# A minibinder against an actinomycete cupin domain

## The starting design

The target is a cupin domain-containing protein from Actinomycetes.

Target sequence: MPVATLSGAPEFAFGDAVFRSLAVPSRGSTRFAIWALELAPGMSGDAHSLDCEEVLVIHSGQISARIGTEEIQAGPGDAVIVPPETSLVLRNVTAEPVHATAITSAGFRATLGDTTMIPPWSL

Starting binder, 93 residues: SLFLSEEEEEKEKAKRKAIFEATALMQENAEVDEDVKKLYDEIASGKVFPSLQEGLEPVISLTKELVKISEKTNPELYKKAKKMLPKLEKVAQ

The predicted pose of the binder on its target:
């Protein structure tokens, strides 16, 4: 079926972030892994990188991020573009949740410290 | 509180790193071992990949099972899982 509903999406909690698989290979996508992302107020993520480009489209809230050496903020309607092999730290320093869509290439690997895997919410 | 002290934040980072490492170990071996695949599916289902506040007990339990099932059948996995388990238990304290 060509529709991957949000209501049927597998949900993963990792830290103060929630990932909901949308257009991922297990649900019929072939080229992309796309999930809904929610960052709780006060969330401070780990430095990590992907072996593919990641785009975050912000729907509500104000996200803060360090991309490589650059510090950025983005709000509703904005897109954050993270090149492959680039260190990323996501933060929500506000009192409101951040809701975004993350867009990646199917089959990408994430690295945190010395460990690499395919995140389960992207499968 | 909504915001953690630096010490609390470092403890939470250690927990996330340990969960990531345990998940990666199971994922790596799930393609070649049906018993490991069952454990990986539990951790990867979203039902067992929990928030850090509640999540370490399921990951520790699955890692203990990984040690048990690998002991006689997969020496390299056994060695890695045995090293992983005390790391998880330490961050859970």
């Amino acid at each position: 079926m060509p529709v991957a509903t949000l209501s049927g999406a597998p949900e993963f909690a990792f830290g103060d972030a929630v990932f909901r698989s949308l257009a991922v290979p297990s649900r019929g996508s072939t080229r992309f892994a796309i999930w809904a992302l929610e960052l709780a107020p006060g969330m401070s993520g780990d430095a990590h990188s992907l072996d593919c480009e990641e785009v975050l489209v912000i729907h509500s809230g104000q996200i803060s991020a360090r991309i490589g050496t650059e510090e950025i903020q983005a709000g509703p309607g904005d897109a954050v573009i993270v090149p492959p092999e680039t260190s990323l730290v996501l933060r929500n320093v506000t009192a409101e949740p951040v809701h975004a869509t993350a867009i990646t290439s199917a089959g990408f690997r994430a690295t945190l410290g010395d460990t690499t895997m395919i995140p389960p919410w992207s499968l | 509180s909504l915001f953690l002290s630096e010490e609390e934040e470092e403890k939470e980072k250690a927990k996330r790193k340990a969960i990531f490492e345990a998940t990666a170990l199971m994922q790596e071996n799930a393609e070649v071992d049906e018993d490991v695949k069952k454990l990986y599916d539990e951790i990867a289902s979203g039902k067992v990949f929990p928030s850090l506040q509640e999540g370490l007990e399921p990951v520790i339990s699955l890692t203990k099972e990984l040690v048990k099932i690998s002991e006689k059948t997969n020496p390299e996995l056994y060695k890695k899982a045995k090293k992983m388990l005390p790391k998880l238990e330490k961050v859970a304290q």

Every structure and binding outcome here comes from computation rather than experiment.

The binder's first helix lies across the target. Its Arg16 forms a salt bridge with target Asp46, its Phe20 rests among target Phe14, Ala110, Leu112, Thr115 and Met117, and its Gln27 hydrogen-bonds to the backbone of target Ile118. From helix 3, binder Phe49 meets target Phe14 and Trp121. Each variant is compared with the baseline, the best design so far, which changes only when a variant improves on it.

## Helix 1 and its flanks

With Phe20Trp/Tyr40Trp, the binder is predicted to grip the target about as well as before. Trp20 keeps the phenylalanine's contacts, reaches target Pro119 and hydrogen-bonds to the Thr115 backbone. In helix 2, Trp40 rests on target Pro120 and Leu123, which the tyrosine only grazed. Losses may offset these gains: binder Arg16 gives up its hydrogen bond to target Ser44, and binder Ala44 leaves Pro120.

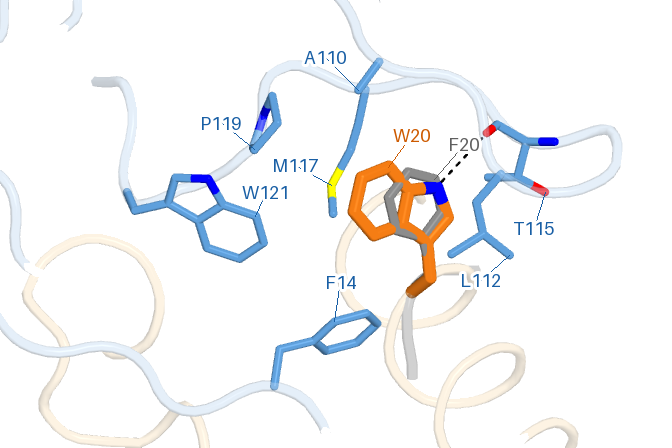
Phe20Trp among target Phe14, Leu112, Thr115, Met117 and Pro119, with the old side chain gray, the new one orange and target residues blue. The close-ups each come from a single predicted structure, whose polar contacts are dashed; only those that persist from model to model count as bonds in the text.

Phe3Tyr/Arg16Glu is expected to lower affinity. In the binder's N-terminal loop, Tyr3 loses the phenylalanine's hold on target Gly42 and Val93. Glu16 replaces the salt bridge with a negative charge near target Asp46, so repulsion plausibly contributes.

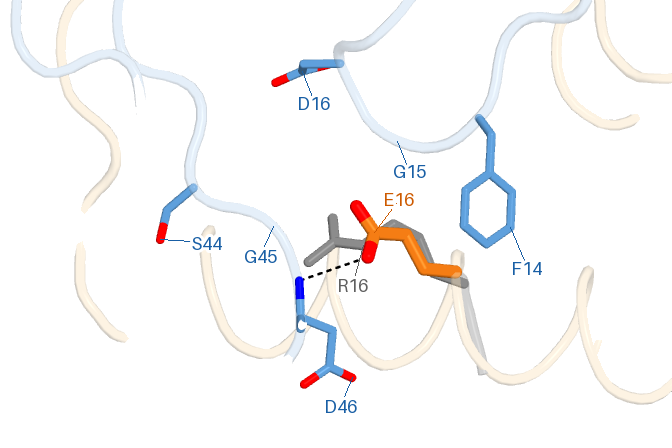
Arg16Glu beside target Phe14, Gly15, Ser44 and Asp46.

The modelled interaction suffers badly with Ile19Lys/Tyr40Asn. Binder Ile19 lay against target Phe14, whereas neither new polar residue makes a lasting contact. The binder shifts, and its Ala24 leaves target Met117. Lysine is probably a poor partner for the exposed Phe14 ring, though either edit could be responsible.

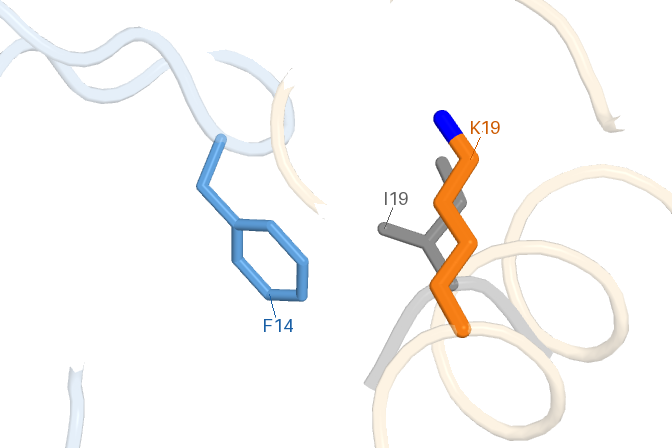
Ile19Lys beside target Phe14.

Ala44Tyr/Phe49Met is predicted to bind more loosely than the baseline. Tyr44, in helix 2, keeps target Pro120 and adds Phe12, but Met49 loses Phe14 and Trp121. A flexible chain may fill this aromatic site less well than a flat ring. Binder Arg16 also loses its hydrogen bond to target Ser44.

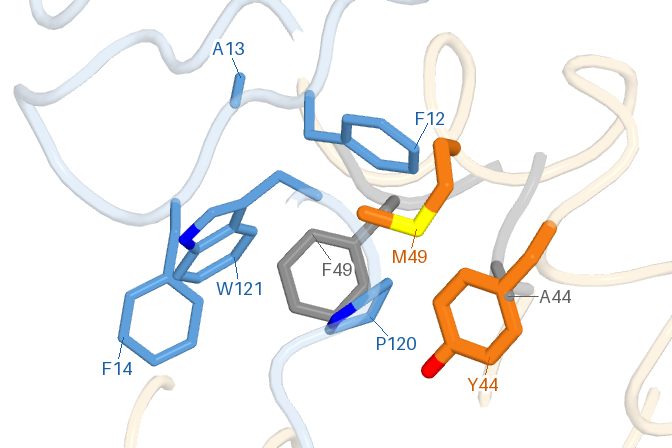
Ala44Tyr/Phe49Met near target Phe12, Phe14, Pro120 and Trp121.

For Leu2Tyr/Arg16Met, computed affinity falls. Tyr2 settles on target Pro41 and Ala95, where the leucine made little contact. Met16 still covers target Phe14 and Gly15 but forms neither the salt bridge nor the hydrogen bond, suggesting that nonpolar packing is not enough here.

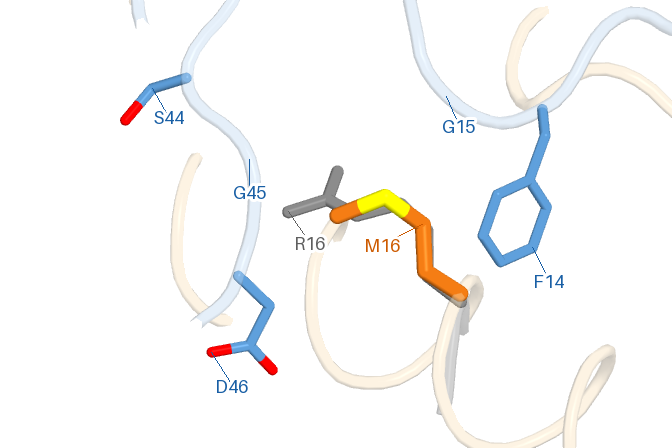
Arg16Met beside target Phe14, Gly15, Ser44 and Asp46.

With Ala24Leu/Phe49His, the predicted grip is far worse. The model cannot place the binder reliably, so no new contacts explain the result. Leucine might crowd target Met117, which the alanine touched, and histidine is a more polar partner for target Phe14 and Trp121.

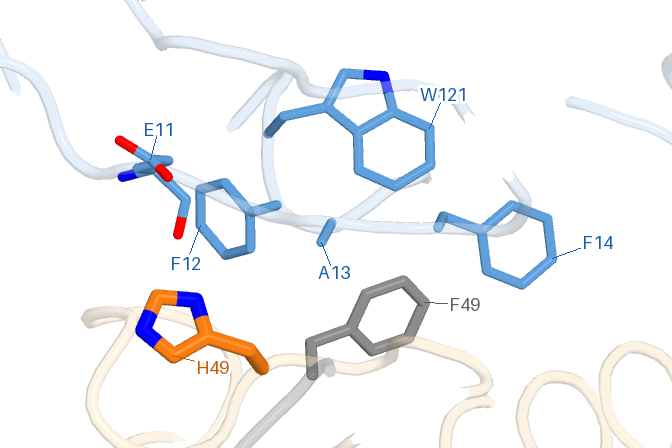
Phe49His near target Phe12, Phe14 and Trp121.

Lys13Arg/Phe20Trp is expected to raise affinity, and this variant becomes the baseline. Binder Lys13 only brushed the target, whereas Arg13 forms a salt bridge with Asp46 and hydrogen-bonds to Ser44 and the Gly45 backbone. Trp20 again adds target Pro119 and the Thr115 backbone, as its larger ring and NH group allow. Trp20 brought no net gain alongside Tyr40Trp, and neither edit here is tested alone, so the credit goes to the pair.

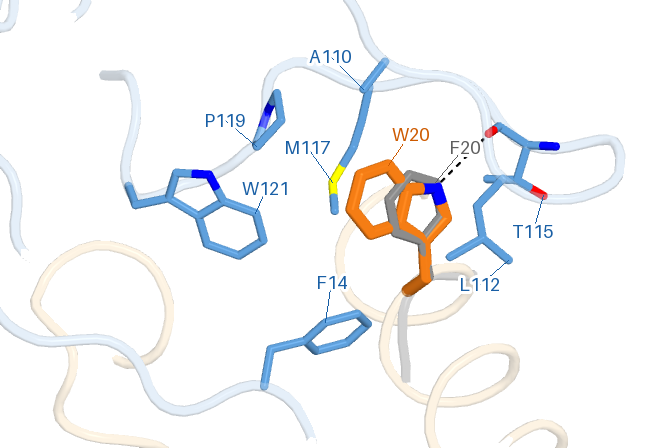
Phe20Trp among target Phe14, Ala110, Leu112, Thr115, Met117 and Pro119.

The predicted interaction suffers severely with Arg16Met/Gln27Gly, and no reliable bound arrangement emerges. The edits remove the side chains that bond to target Asp46, Ser44 and Ile118, and glycine may also destabilize helix 1. The drop exceeds that of the earlier Met16 variant, which hints at a role for Gln27, although the baselines differ.

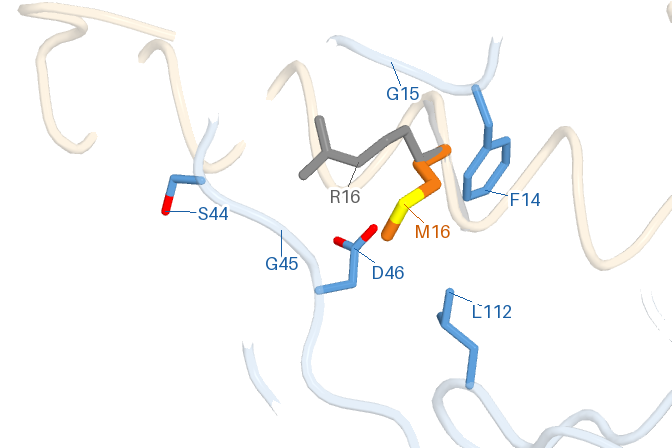
Arg16Met, laid onto the earlier design's pose, near target Phe14, Ser44 and Asp46.

## Helices 2 and 3

Tyr40Trp/Pro50Val is predicted to bind more tightly, and both edits join the baseline. Trp40 spans target Pro120 and Leu123, where the tyrosine held only Leu123. Val50 leans on target Glu11, whereas the proline scarcely reached the target, and neighboring binder Phe49 gains target Ala13. Broader nonpolar coverage is a plausible cause, though the edits' shares are unknown.

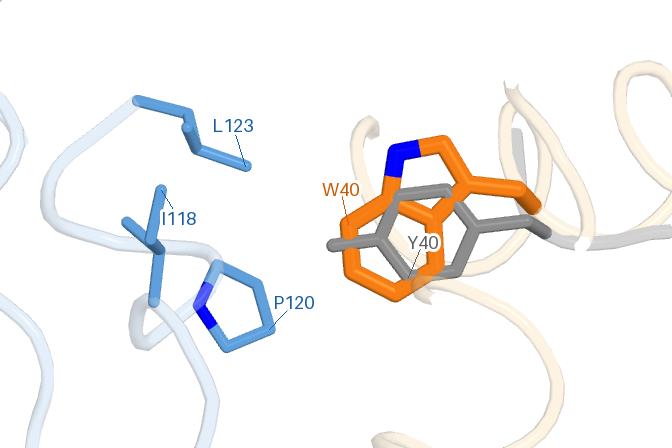
Tyr40Trp near target Ile118, Pro120 and Leu123.

For Gly46Leu/Phe49Trp, modelled affinity falls. Leu46, in the loop before helix 3, finds no stable target contact. Trp49 keeps most of the phenylalanine's partners but loses target Phe12, while binder Trp20 loses target Trp121. The larger ring may fit less well, or the loop may need glycine's flexibility.

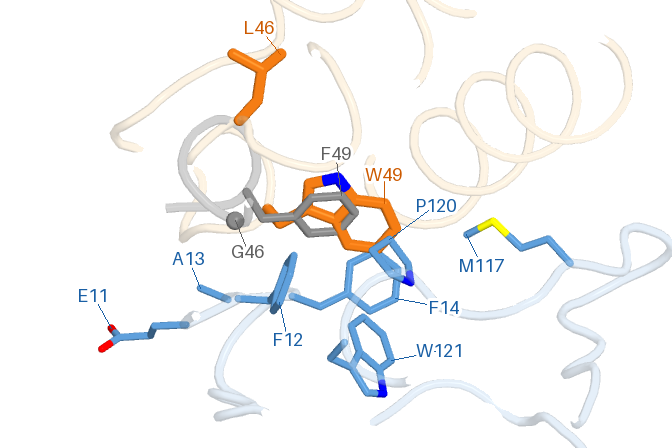
Gly46Leu/Phe49Trp near target Phe12, Ala13, Phe14, Pro120 and Trp121.

## The Asp46 loop and the Phe14 surface

With Arg13Tyr/Ile43Val, the binder is predicted to grip about equally well. Tyr13 trades the arginine's salt bridge and hydrogen bonds for packing on target Asp46, and removes a positive charge near target Arg91. Binder position 43, in helix 2, remains marginal. Binder Leu2 gains a backbone hydrogen bond with target Gly42, which may help compensate.

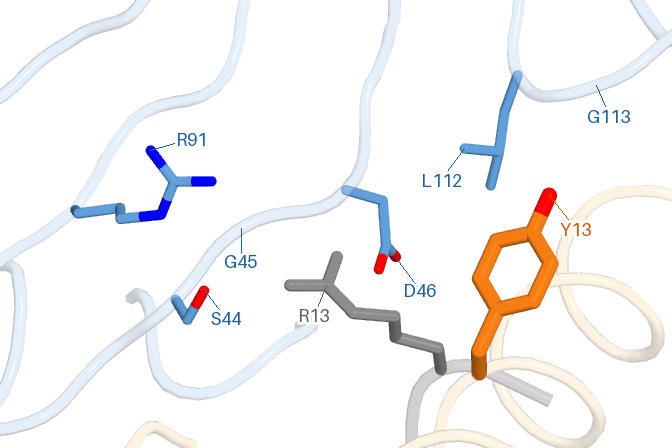
Arg13Tyr near target Ser44, Gly45, Asp46 and Arg91.

Ile19Pro/Gln27Phe is expected to lower affinity sharply, and the binder's placement becomes uncertain. Proline probably disrupts helix 1 where it meets target Phe14, and phenylalanine cannot supply the glutamine's hydrogen bond to target Ile118. Either could account for the loss.

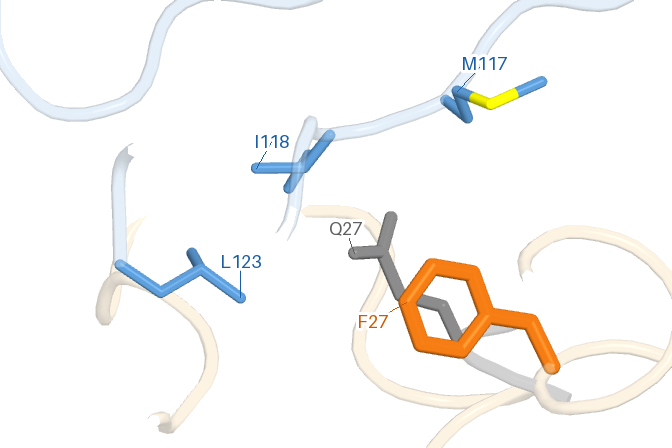
Gln27Phe near target Met117, Ile118 and Leu123.

The computed interaction is essentially unaffected by Leu2Lys/Val50Ala. Lys2 only skims target Pro41, and Ala50 gives up most of the valine's contact with target Glu11. Both contacts appear dispensable, so any benefit from Pro50Val may come from removing proline rather than adding valine.

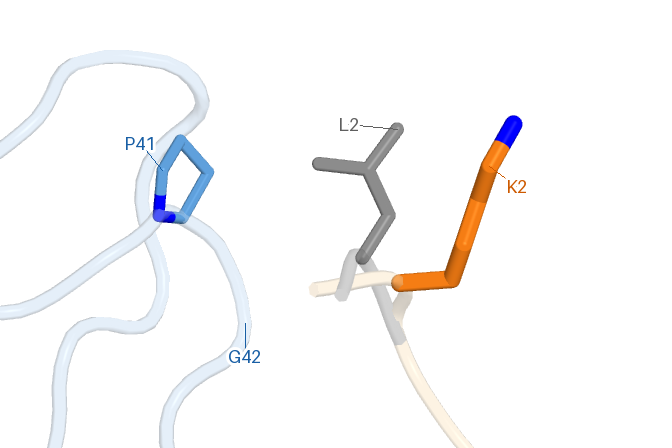
Leu2Lys beside target Pro41 and Gly42.

Gln27His/Phe49Glu is predicted to bind far more loosely. His27 still touches target Ile118 but loses the hydrogen bond. Glu49 holds none of the phenylalanine's partners, consistent with a charged group being unsuited to this nonpolar surface. Binder Trp20 also loses target Pro119 and Trp121.

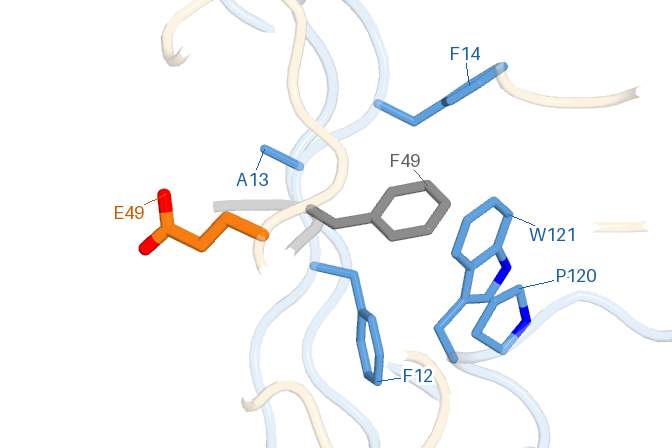
Phe49Glu near target Phe12, Ala13, Phe14, Pro120 and Trp121.

For Arg13Trp/Ile43Val, predicted affinity stays level. Trp13 lies on target Asp46, Leu112 and Gly113 without the arginine's polar bonds, Val43 stays peripheral, and binder Leu2 again bonds to target Gly42. Together with the Tyr13 variant, this suggests that aromatic packing can substitute for the salt bridge at position 13.

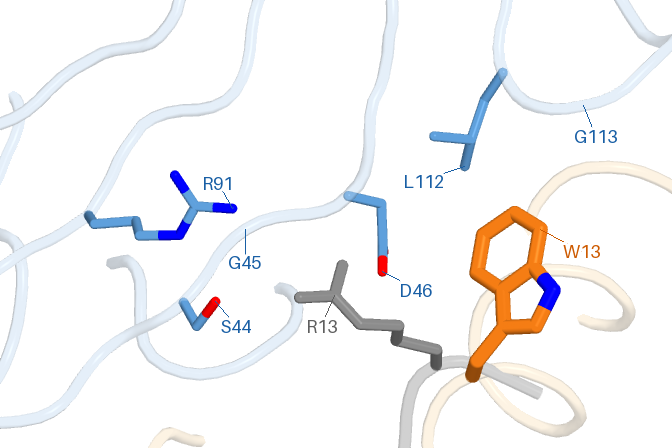
Arg13Trp near target Asp46, Arg91, Leu112 and Gly113.

With Phe3Tyr/Arg16Ile, the modelled grip is worse. Tyr3 keeps target Gly42 and exchanges Val93 for Pro41. Ile16 touches target Phe14, Gly15 and Asp46 but makes no polar bonds, and binder Arg13 loses its hydrogen bond to target Ser44. New bonds from the binder's N-terminus to target Gly42 apparently do not make up the difference.

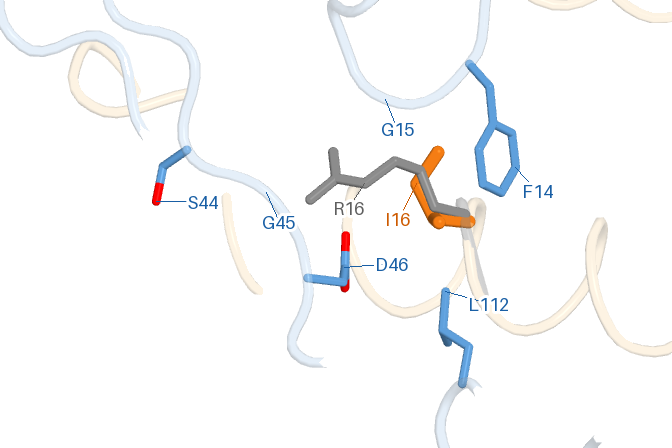
Arg16Ile beside target Phe14, Gly15, Ser44 and Asp46.

## The resulting interface

The best design overall carries Lys13Arg/Phe20Trp/Tyr40Trp/Pro50Val. It is predicted to bind better than the starting design, with a confidently modelled interface.

Final sequence: SLFLSEEEEEKERAKRKAIWEATALMQENAEVDEDVKKLWDEIASGKVFVSLQEGLEPVISLTKELVKISEKTNPELYKKAKKMLPKLEKVAQ

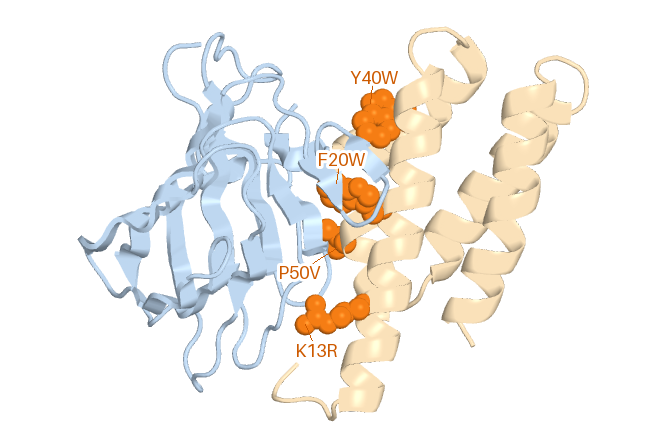
The final complex, with the target pale blue, the binder pale orange and the side chains that differ from the start as orange spheres.

## What the target wants

All edits came in pairs, so preferences at single positions are inferences. The predictions favor aromatic coverage of the target's nonpolar surface: binder Trp20 among target Phe14, Leu112, Met117 and Pro119, binder Phe49 against target Phe12, Phe14 and Trp121, and binder Trp40 over target Pro120 and Leu123.

They also favor polar anchors along helix 1, with binder Arg16 bonding to target Asp46 and Ser44, and binder Gln27 to the target Ile118 backbone. Every variant that replaces Arg16, Gln27 or Phe49 has lower predicted affinity. Binder position 13 is more permissive, accepting arginine, tyrosine or tryptophan, and small side chains suffice at 43 and 50.

The predictions favor keeping binder Phe3, Ile19 and Ala24, on thinner evidence. They argue against a negative charge facing target Asp46, charged residues against target Phe14, and proline or glycine within the binder's first helix.